Student: The target is a KOW domain-containing protein from Burkholderiaceae: MQVNTFRTGDKVMVVAKDEFYAYIDGWRGRVGSRDGLPDGYVRVECVDEGIDKQFFVPCDQVALLVGR

The starting binder is a nanobody, numbered sequentially along its chain: QVQLQESGGGLVQAGGSLRLSCAASGNLDDITAMGWYRQAPGKERELVAGIGNRGRTDYADSVKGRFTISRDNAKNTVYLQMNSLKPEDTAVYYCAVSILLRGPIISLVIYWGQGTQVTVSS

Backbone model:
Amino acid sequence: MQVNTFRTGDKVMVVAKDEFYAYIDGWRGRVGSRDGLPDGYVRVECVDEGIDKQFFVPCDQVALLVGR
Amino acid sequence: QVQLQESGGGLVQAGGSLRLSCAASGNLDDITAMGWYRQAPGKERELVAGIGNRGRTDYADSVKGRFTISRDNAKNTVYLQMNSLKPEDTAVYYCAVSILLRGPIISLVIYWGQGTQVTVSS
Repeated sequence: MQVNTFRTGDKVMVVAKDEFYAYIDGWRGRVGSRDGLPDGYVRVECVDEGIDKQFFVPCDQVALLVGR
Repeated sequence: QVQLQESGGGLVQAGGSLRLSCAASGNLDDITAMGWYRQAPGKERELVAGIGNRGRTDYADSVKGRFTISRDNAKNTVYLQMNSLKPEDTAVYYCAVSILLRGPIISLVIYWGQGTQVTVSS
């Protein structure tokens, strides 16, 4: 079982494993705060052309990005 | 806002079949997927089956080959045909819909039905 080991500020990408998250597959962002988050979920945040985006994604559907 | 109404649960012997239905109503324009999750006592809610806008389906490994998800677009209804049921399938089954919310922050949110109990006796 993959435990949520992500830290706030980590660069990440959504790697969808089901149709419920397929829409955001490949989207990139940074790990947000854990406040109000169910166990096993990651808050993925990004800003794209001035628009804030936020997704709550199971931790096994999020991958760390190497580098910046 | 989307409203979800589930039906079709119940008690069945191992090896038996059940068909779950979930009728969706309300604002359906931004739905990206529909399907079912389930939660057994002492366990976390887990995906059972999903079907996306373009008709692609996915299944949990534990139900593959036994369960079939389908959608009736005319009725805005999604179905889960559950065959060869096992005691391990005993859980509350929740209809689920993923929706893209387009507000000041764009987000993807899953809405849940009230749940329907499926009990598989040995």

Tutor: Every structure and outcome here is a prediction, with no measurements behind it.

Student: Consider Leu100→Lys in the binder's CDR3. Does it raise, lower, or preserve binding?

Tutor: It lowers predicted binding sharply. Leu100 rests against the target's Tyr23, and with lysine no reliable complex emerges. A charged side chain probably suits this spot less well than a hydrophobic one.

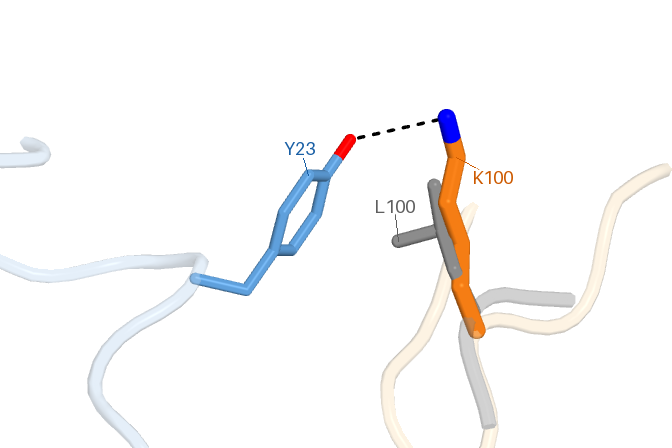
Leu100→Lys beside target Tyr23, with the old side chain in gray, the new one in orange and target residues in blue. The close-ups each come from a single predicted structure, whose polar contacts are dashed; some don't hold up in repeat predictions, and the text doesn't count them.

Student: How should Leu108→Trp, also in CDR3, affect complex formation?

Tutor: It is predicted to be disfavoured. Leu108 touches the target's Tyr21, Ile24 and Phe55. Tryptophan also reaches Phe20 and Tyr23, and both its backbone and binder Ser107 gain hydrogen bonds with target Gln54. However, binder Ala33 loses target Glu19 and binder Ile110 loses Phe20, so the bulky ring may displace other contacts.

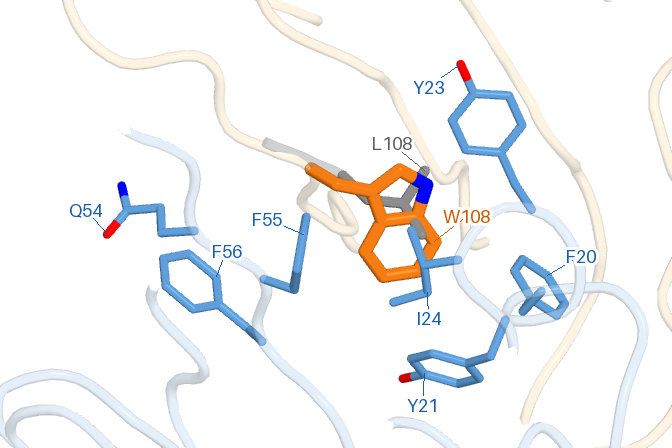
Leu108→Trp among target Phe20, Tyr21, Tyr23, Ile24 and Phe55.

Student: What happens to affinity when Ser107→Leu is introduced next door?

Tutor: Predicted affinity falls. Ser107 only grazes the target's Gln54 and Phe55, and the leucine variant has no dependable placement. The contacts do not reveal why.

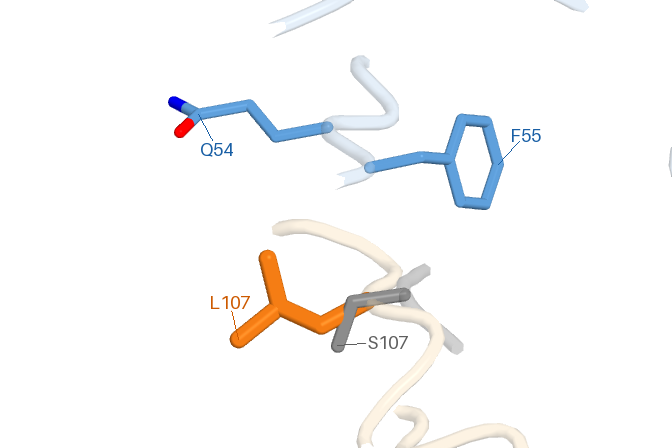
Ser107→Leu near target Gln54 and Phe55.

Student: Is Gly35→Trp in CDR1 a gain, a loss, or neutral for binding?

Tutor: A large predicted loss. Gly35 lies just within reach of the target's Phe20, and tryptophan leaves the complex unresolved. Having no side chain, glycine probably leaves room for the target's ring.

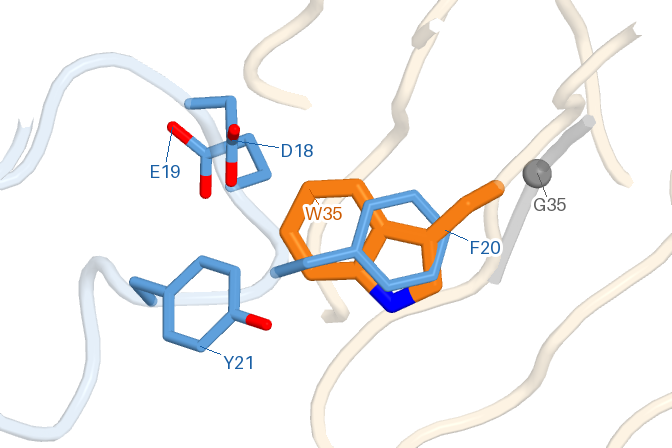
Gly35→Trp laid onto the parent's pose, with target Asp18, Glu19, Phe20 and Tyr21.

Student: Consider Gly35→Ile. Does that raise, lower, or preserve binding?

Tutor: It greatly lowers predicted binding, again with no convincing complex. Even this smaller side chain seems too much for the space beside target Phe20.

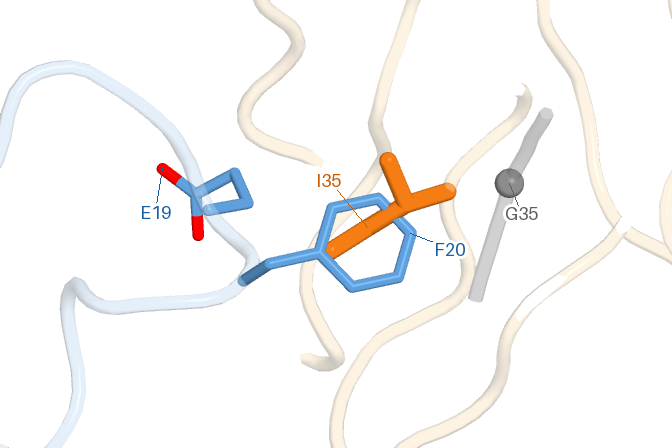
Gly35→Ile laid onto the parent's pose, with target Glu19 and Phe20.

Student: Predict the effect of Ile105→Phe in CDR3 on complex formation.

Tutor: It is predicted to be disfavoured. Ile105 lies along a target strand at Asp52, Lys53 and Gln54, whereas phenylalanine leaves the binder's position uncertain. This polar stretch may accommodate a large ring poorly.

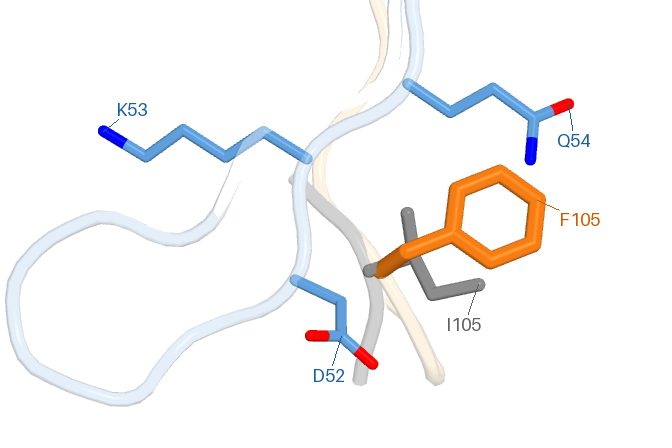
Ile105→Phe beside target Asp52, Lys53 and Gln54.

Student: What happens to affinity with Ile105→Thr?

Tutor: Predicted affinity holds about steady. Threonine branches like isoleucine and touches the same three target residues, suggesting that a fully hydrophobic side chain is unnecessary. The starting design remains the parent.

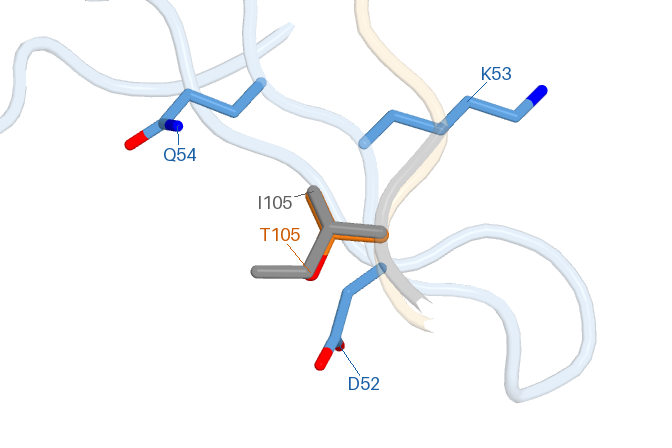
Ile105→Thr beside target Asp52, Lys53 and Gln54.

Student: Label the Arg56→Tyr variant, in CDR2, as gain, loss, or neutral.

Tutor: A predicted loss. Arg56 lies against the target's Glu19 and forms a salt bridge with it. The tyrosine variant cannot be placed reliably, plausibly because a neutral ring cannot replace that charge pairing.

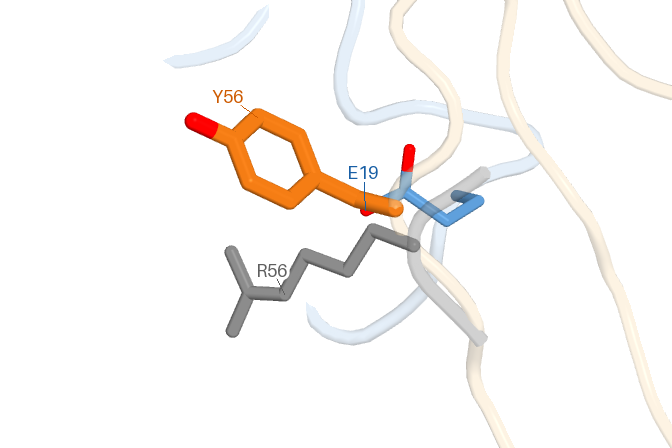
Arg56→Tyr beside target Glu19.

Student: Consider Leu108→Tyr. Does it raise, lower, or preserve binding?

Tutor: It raises predicted binding, and this variant becomes the parent. Tyrosine keeps leucine's partners, adds target Tyr23 and hydrogen-bonds to the backbone of Phe20, while its own backbone pairs with target Gln54 and Phe56. Binder Ser98 now bonds to Phe20's backbone, Ser107 bonds to Gln54 and Val109 meets Phe56, though Leu100 loses Tyr23. Tyrosine plausibly fills this aromatic patch with a well-placed hydroxyl and less bulk than tryptophan.

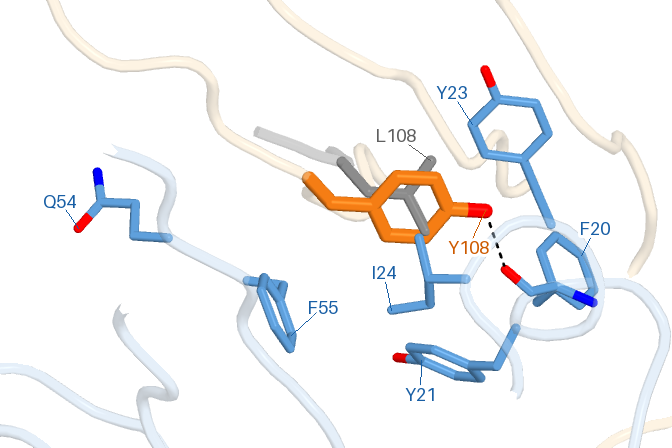
Leu108→Tyr among target Phe20, Tyr21, Tyr23, Ile24, Gln54 and Phe55.

Student: How should Ala96→Leu/Ile105→Thr/Val109→Ile, all in CDR3, affect complex formation?

Tutor: It is predicted to be strongly disfavoured. In the parent, Ala96 touches target Phe20, Ile105 follows the polar strand and Val109 meets target Phe56. The variant yields no trustworthy arrangement, and no single substitution can be blamed.

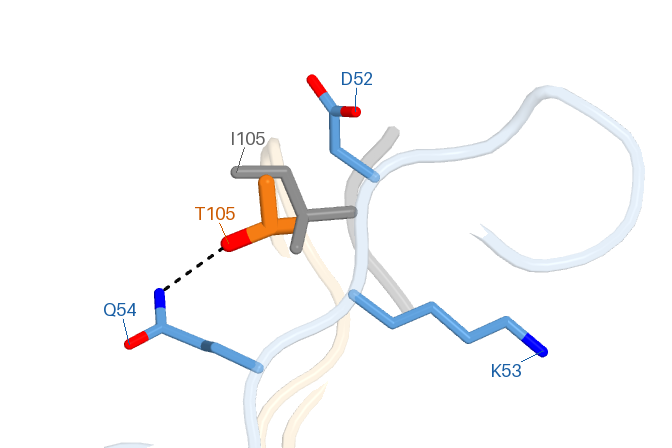
The Ile105→Thr substitution of this variant, with target Asp52, Lys53 and Gln54.

Student: What happens to affinity when Ile105→Tyr is introduced?

Tutor: Predicted affinity falls steeply. Tyrosine keeps target Asp52 and Gln54 but loses Lys53. That hardly explains so large a drop, though both rings tried here seem to fit worse than a compact, branched side chain.

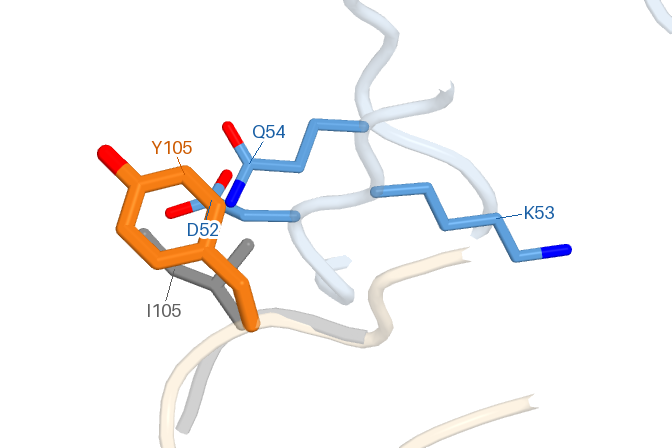
Ile105→Tyr beside target Asp52, Lys53 and Gln54.

Student: Is Ala33→Asn/Asp58→Lys/Tyr108→Ile a gain, a loss, or neutral?

Tutor: A large predicted loss, with no settled complex. Ala33 in CDR1 sits against target Glu19 and Phe20. Asp58 in CDR2 touches target Asp18 and Glu19, bonding to the latter's backbone despite their like charges. Lysine might seem suited to that acidic loop, but its effect cannot be separated from enlarging Ala33 or removing Tyr108's ring.

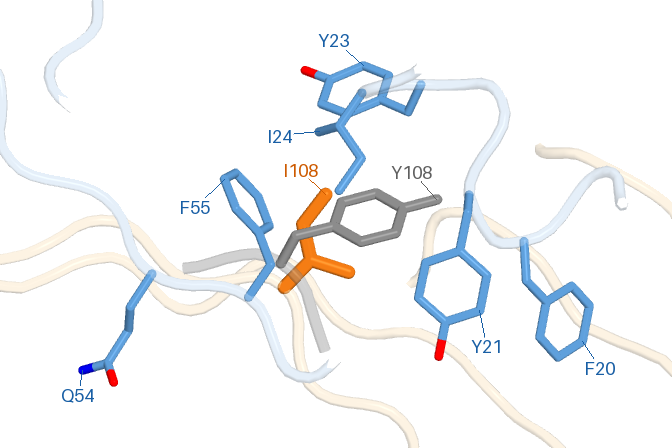
The Tyr108→Ile substitution of this variant, with target Phe20, Tyr21, Tyr23, Ile24 and Phe55.

Student: Consider Ile105→Thr/Ile110→Val in CDR3. Does it raise, lower, or preserve binding?

Tutor: It raises predicted binding, and both substitutions join Tyr108 in the parent. Thr105 keeps target Asp52, Lys53 and Gln54, and Val110 keeps target Phe20 and Tyr21, so the contacts leave the gain unexplained. Threonine alone was neutral earlier, which hints at a role for valine, but that was in a different parent.

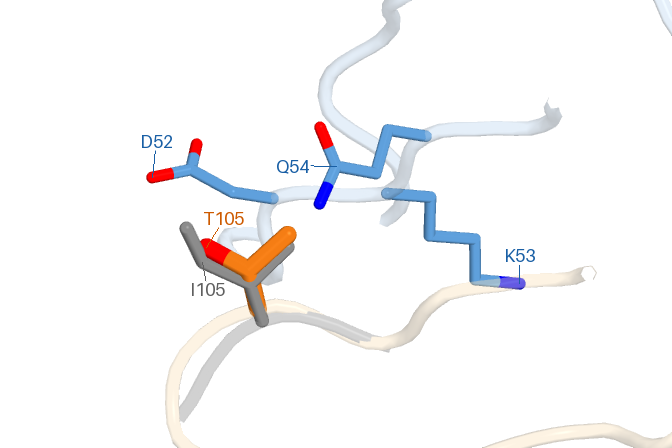
The Ile105→Thr substitution of this pair, beside target Asp52, Lys53 and Gln54.

Student: Predict the effect of Ala33→Ile/Met34→Trp in CDR1 on complex formation.

Tutor: It is predicted to be heavily disfavoured. Ala33 lies against target Glu19 and Phe20, while Met34 only brushes Phe20. Enlarging both leaves no credible docking, perhaps by crowding the target loop or disturbing the nanobody's own fold.

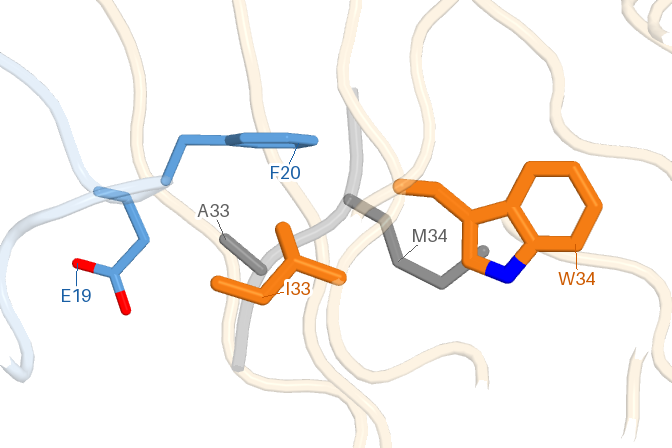
Ala33→Ile/Met34→Trp near target Glu19 and Phe20.

Student: What happens to affinity with Tyr108→Ile alone?

Tutor: Predicted affinity drops sharply, and the binder's placement becomes uncertain. Isoleucine has neither the hydroxyl that bonds to target Phe20's backbone nor the ring that spans Tyr21, Tyr23, Ile24 and Phe55. This substitution could therefore have been enough to sink the earlier triple variant containing it.

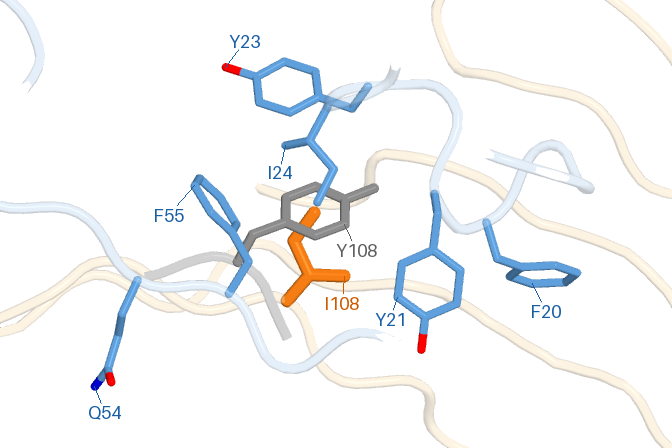
Tyr108→Ile among target Phe20, Tyr21, Tyr23, Ile24 and Phe55.

Student: Label Ala96→Leu/Ile106→Val/Val109→Ile, all in CDR3, as gain, loss, or neutral.

Tutor: A predicted gain, and all three pass into the parent. Leu96 still meets target Phe20, and Ile109 still meets Phe56. Val106 gives up target Lys53 but keeps Ile51 and the backbone bonds with Asp52 and Gln54. Elsewhere, the binder's framework Tyr37 gains a hydrogen bond to target Asp18 and Leu100 regains Tyr23, while binder Leu47 and Val110 lose Phe20 and Asp58 loses Asp18.

No one substitution can take the credit. Leu96 and Ile109 also appeared in a variant that fared far worse, so their effect seems to depend on the surrounding residues.

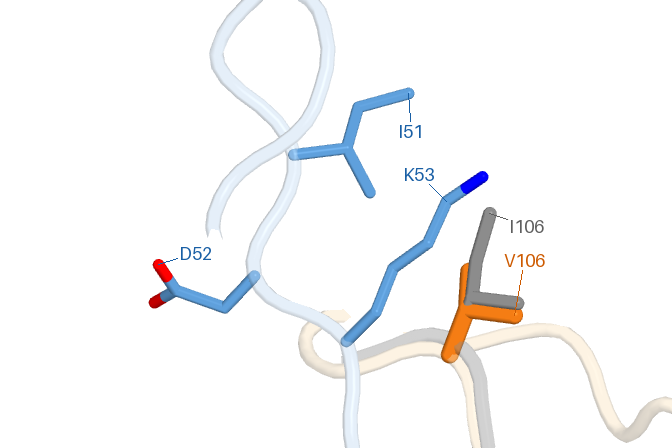
The Ile106→Val substitution of this variant, beside target Ile51, Asp52 and Lys53.

Student: Consider Leu96→Ala/Ser107→Tyr. Does it raise, lower, or preserve binding?

Tutor: It roughly preserves predicted binding, and the parent stays. Tyr107 trades serine's hydrogen bond to target Gln54 for packing against Gln54 and Phe56. Ala96 still touches target Phe20, which binder Leu47 and Val110 regain, while Thr105 loses Lys53. These exchanges may cancel out.

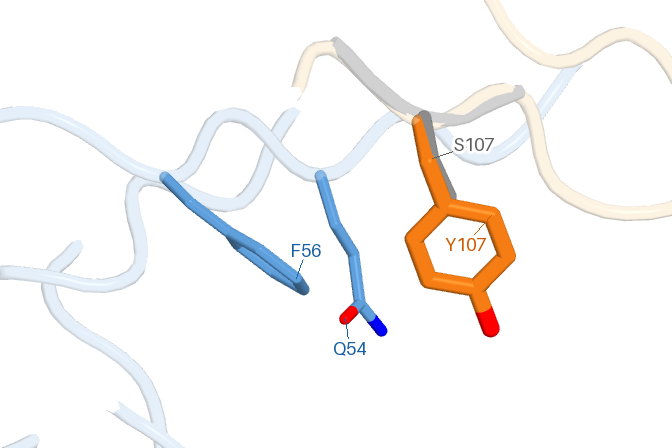
The Ser107→Tyr substitution of this pair, beside target Gln54 and Phe56.

Student: How should Leu28→Ile/Asn53→Thr/Asp58→Thr affect complex formation?

Tutor: It is predicted to be disfavoured. Binder positions 28 in CDR1 and 53 in CDR2 make no lasting target contact before or after. Thr58 hydrogen-bonds to target Glu19 but lacks aspartate's packing and its bond to that residue's backbone, and binder Arg56 loses Glu19 too. That points to position 58, without isolating it.

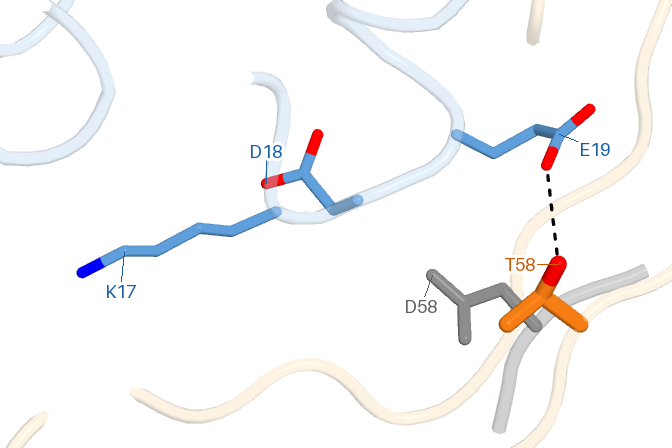
The Asp58→Thr substitution of this variant, near target Lys17, Asp18 and Glu19.

Student: What happens to affinity when Gly50→Arg is introduced into CDR2?

Tutor: Predicted affinity falls a long way. Gly50 just skims target Glu19 and Phe20, and arginine gives no well-defined complex. Although a positive charge might complement the glutamate, there is probably no room for so long a side chain.

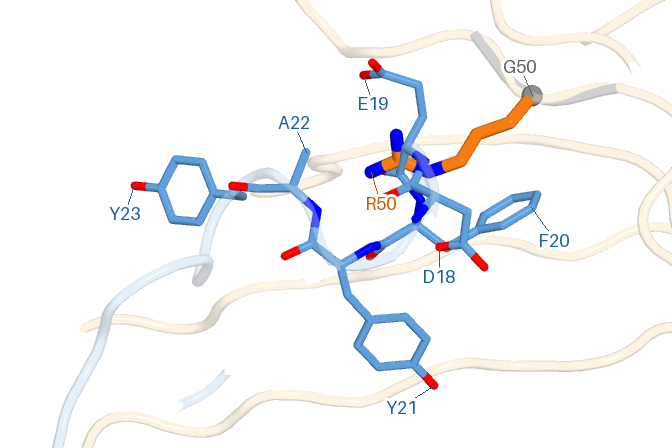
Gly50→Arg laid onto the parent's pose, with the target loop from Asp18 to Tyr23.

Student: Which design comes out best overall?

Tutor: The one carrying Ala96→Leu/Ile105→Thr/Ile106→Val/Leu108→Tyr/Val109→Ile/Ile110→Val. It is predicted to bind far better than the start, with a confidently modelled interface: QVQLQESGGGLVQAGGSLRLSCAASGNLDDITAMGWYRQAPGKERELVAGIGNRGRTDYADSVKGRFTISRDNAKNTVYLQMNSLKPEDTAVYYCLVSILLRGPTVSYIVYWGQGTQVTVSS

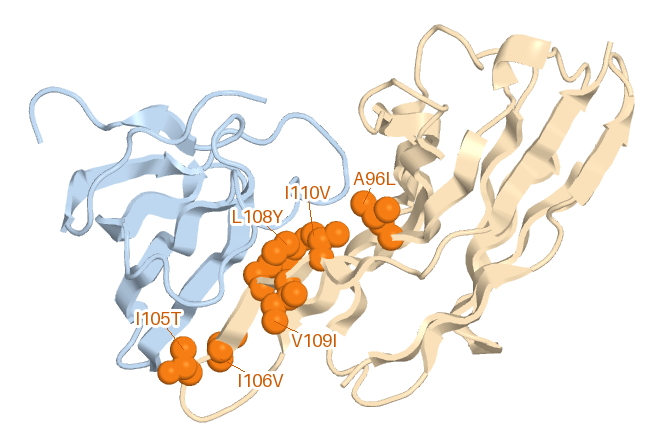
The final complex, with the target in pale blue, the binder in pale orange and the side chains that differ from the start as orange spheres.

Student: What does this target want from a binder?

Tutor: The predictions favour a CDR3 that pairs with the target strand from Asp52 to Phe56, through the backbones of binder residues 106 and 108, while covering the nearby aromatic loop. Tyrosine is the best residue tried at 108, offering both a ring and a hydrogen bond. Around it, they favour a compact, branched residue at 105 and aliphatic side chains at 96, 100, 106, 109 and 110, with Ser98 and Ser107 adding hydrogen bonds. At the target's acidic Asp18 and Glu19, they favour keeping binder Tyr37, Arg56 and Asp58.

They also favour leaving space around target Phe20, with glycine at binder positions 35 and 50 and probably alanine at 33. They argue against lysine at 100, aromatic rings at 105, leucine at 107, and tryptophan or isoleucine at 108.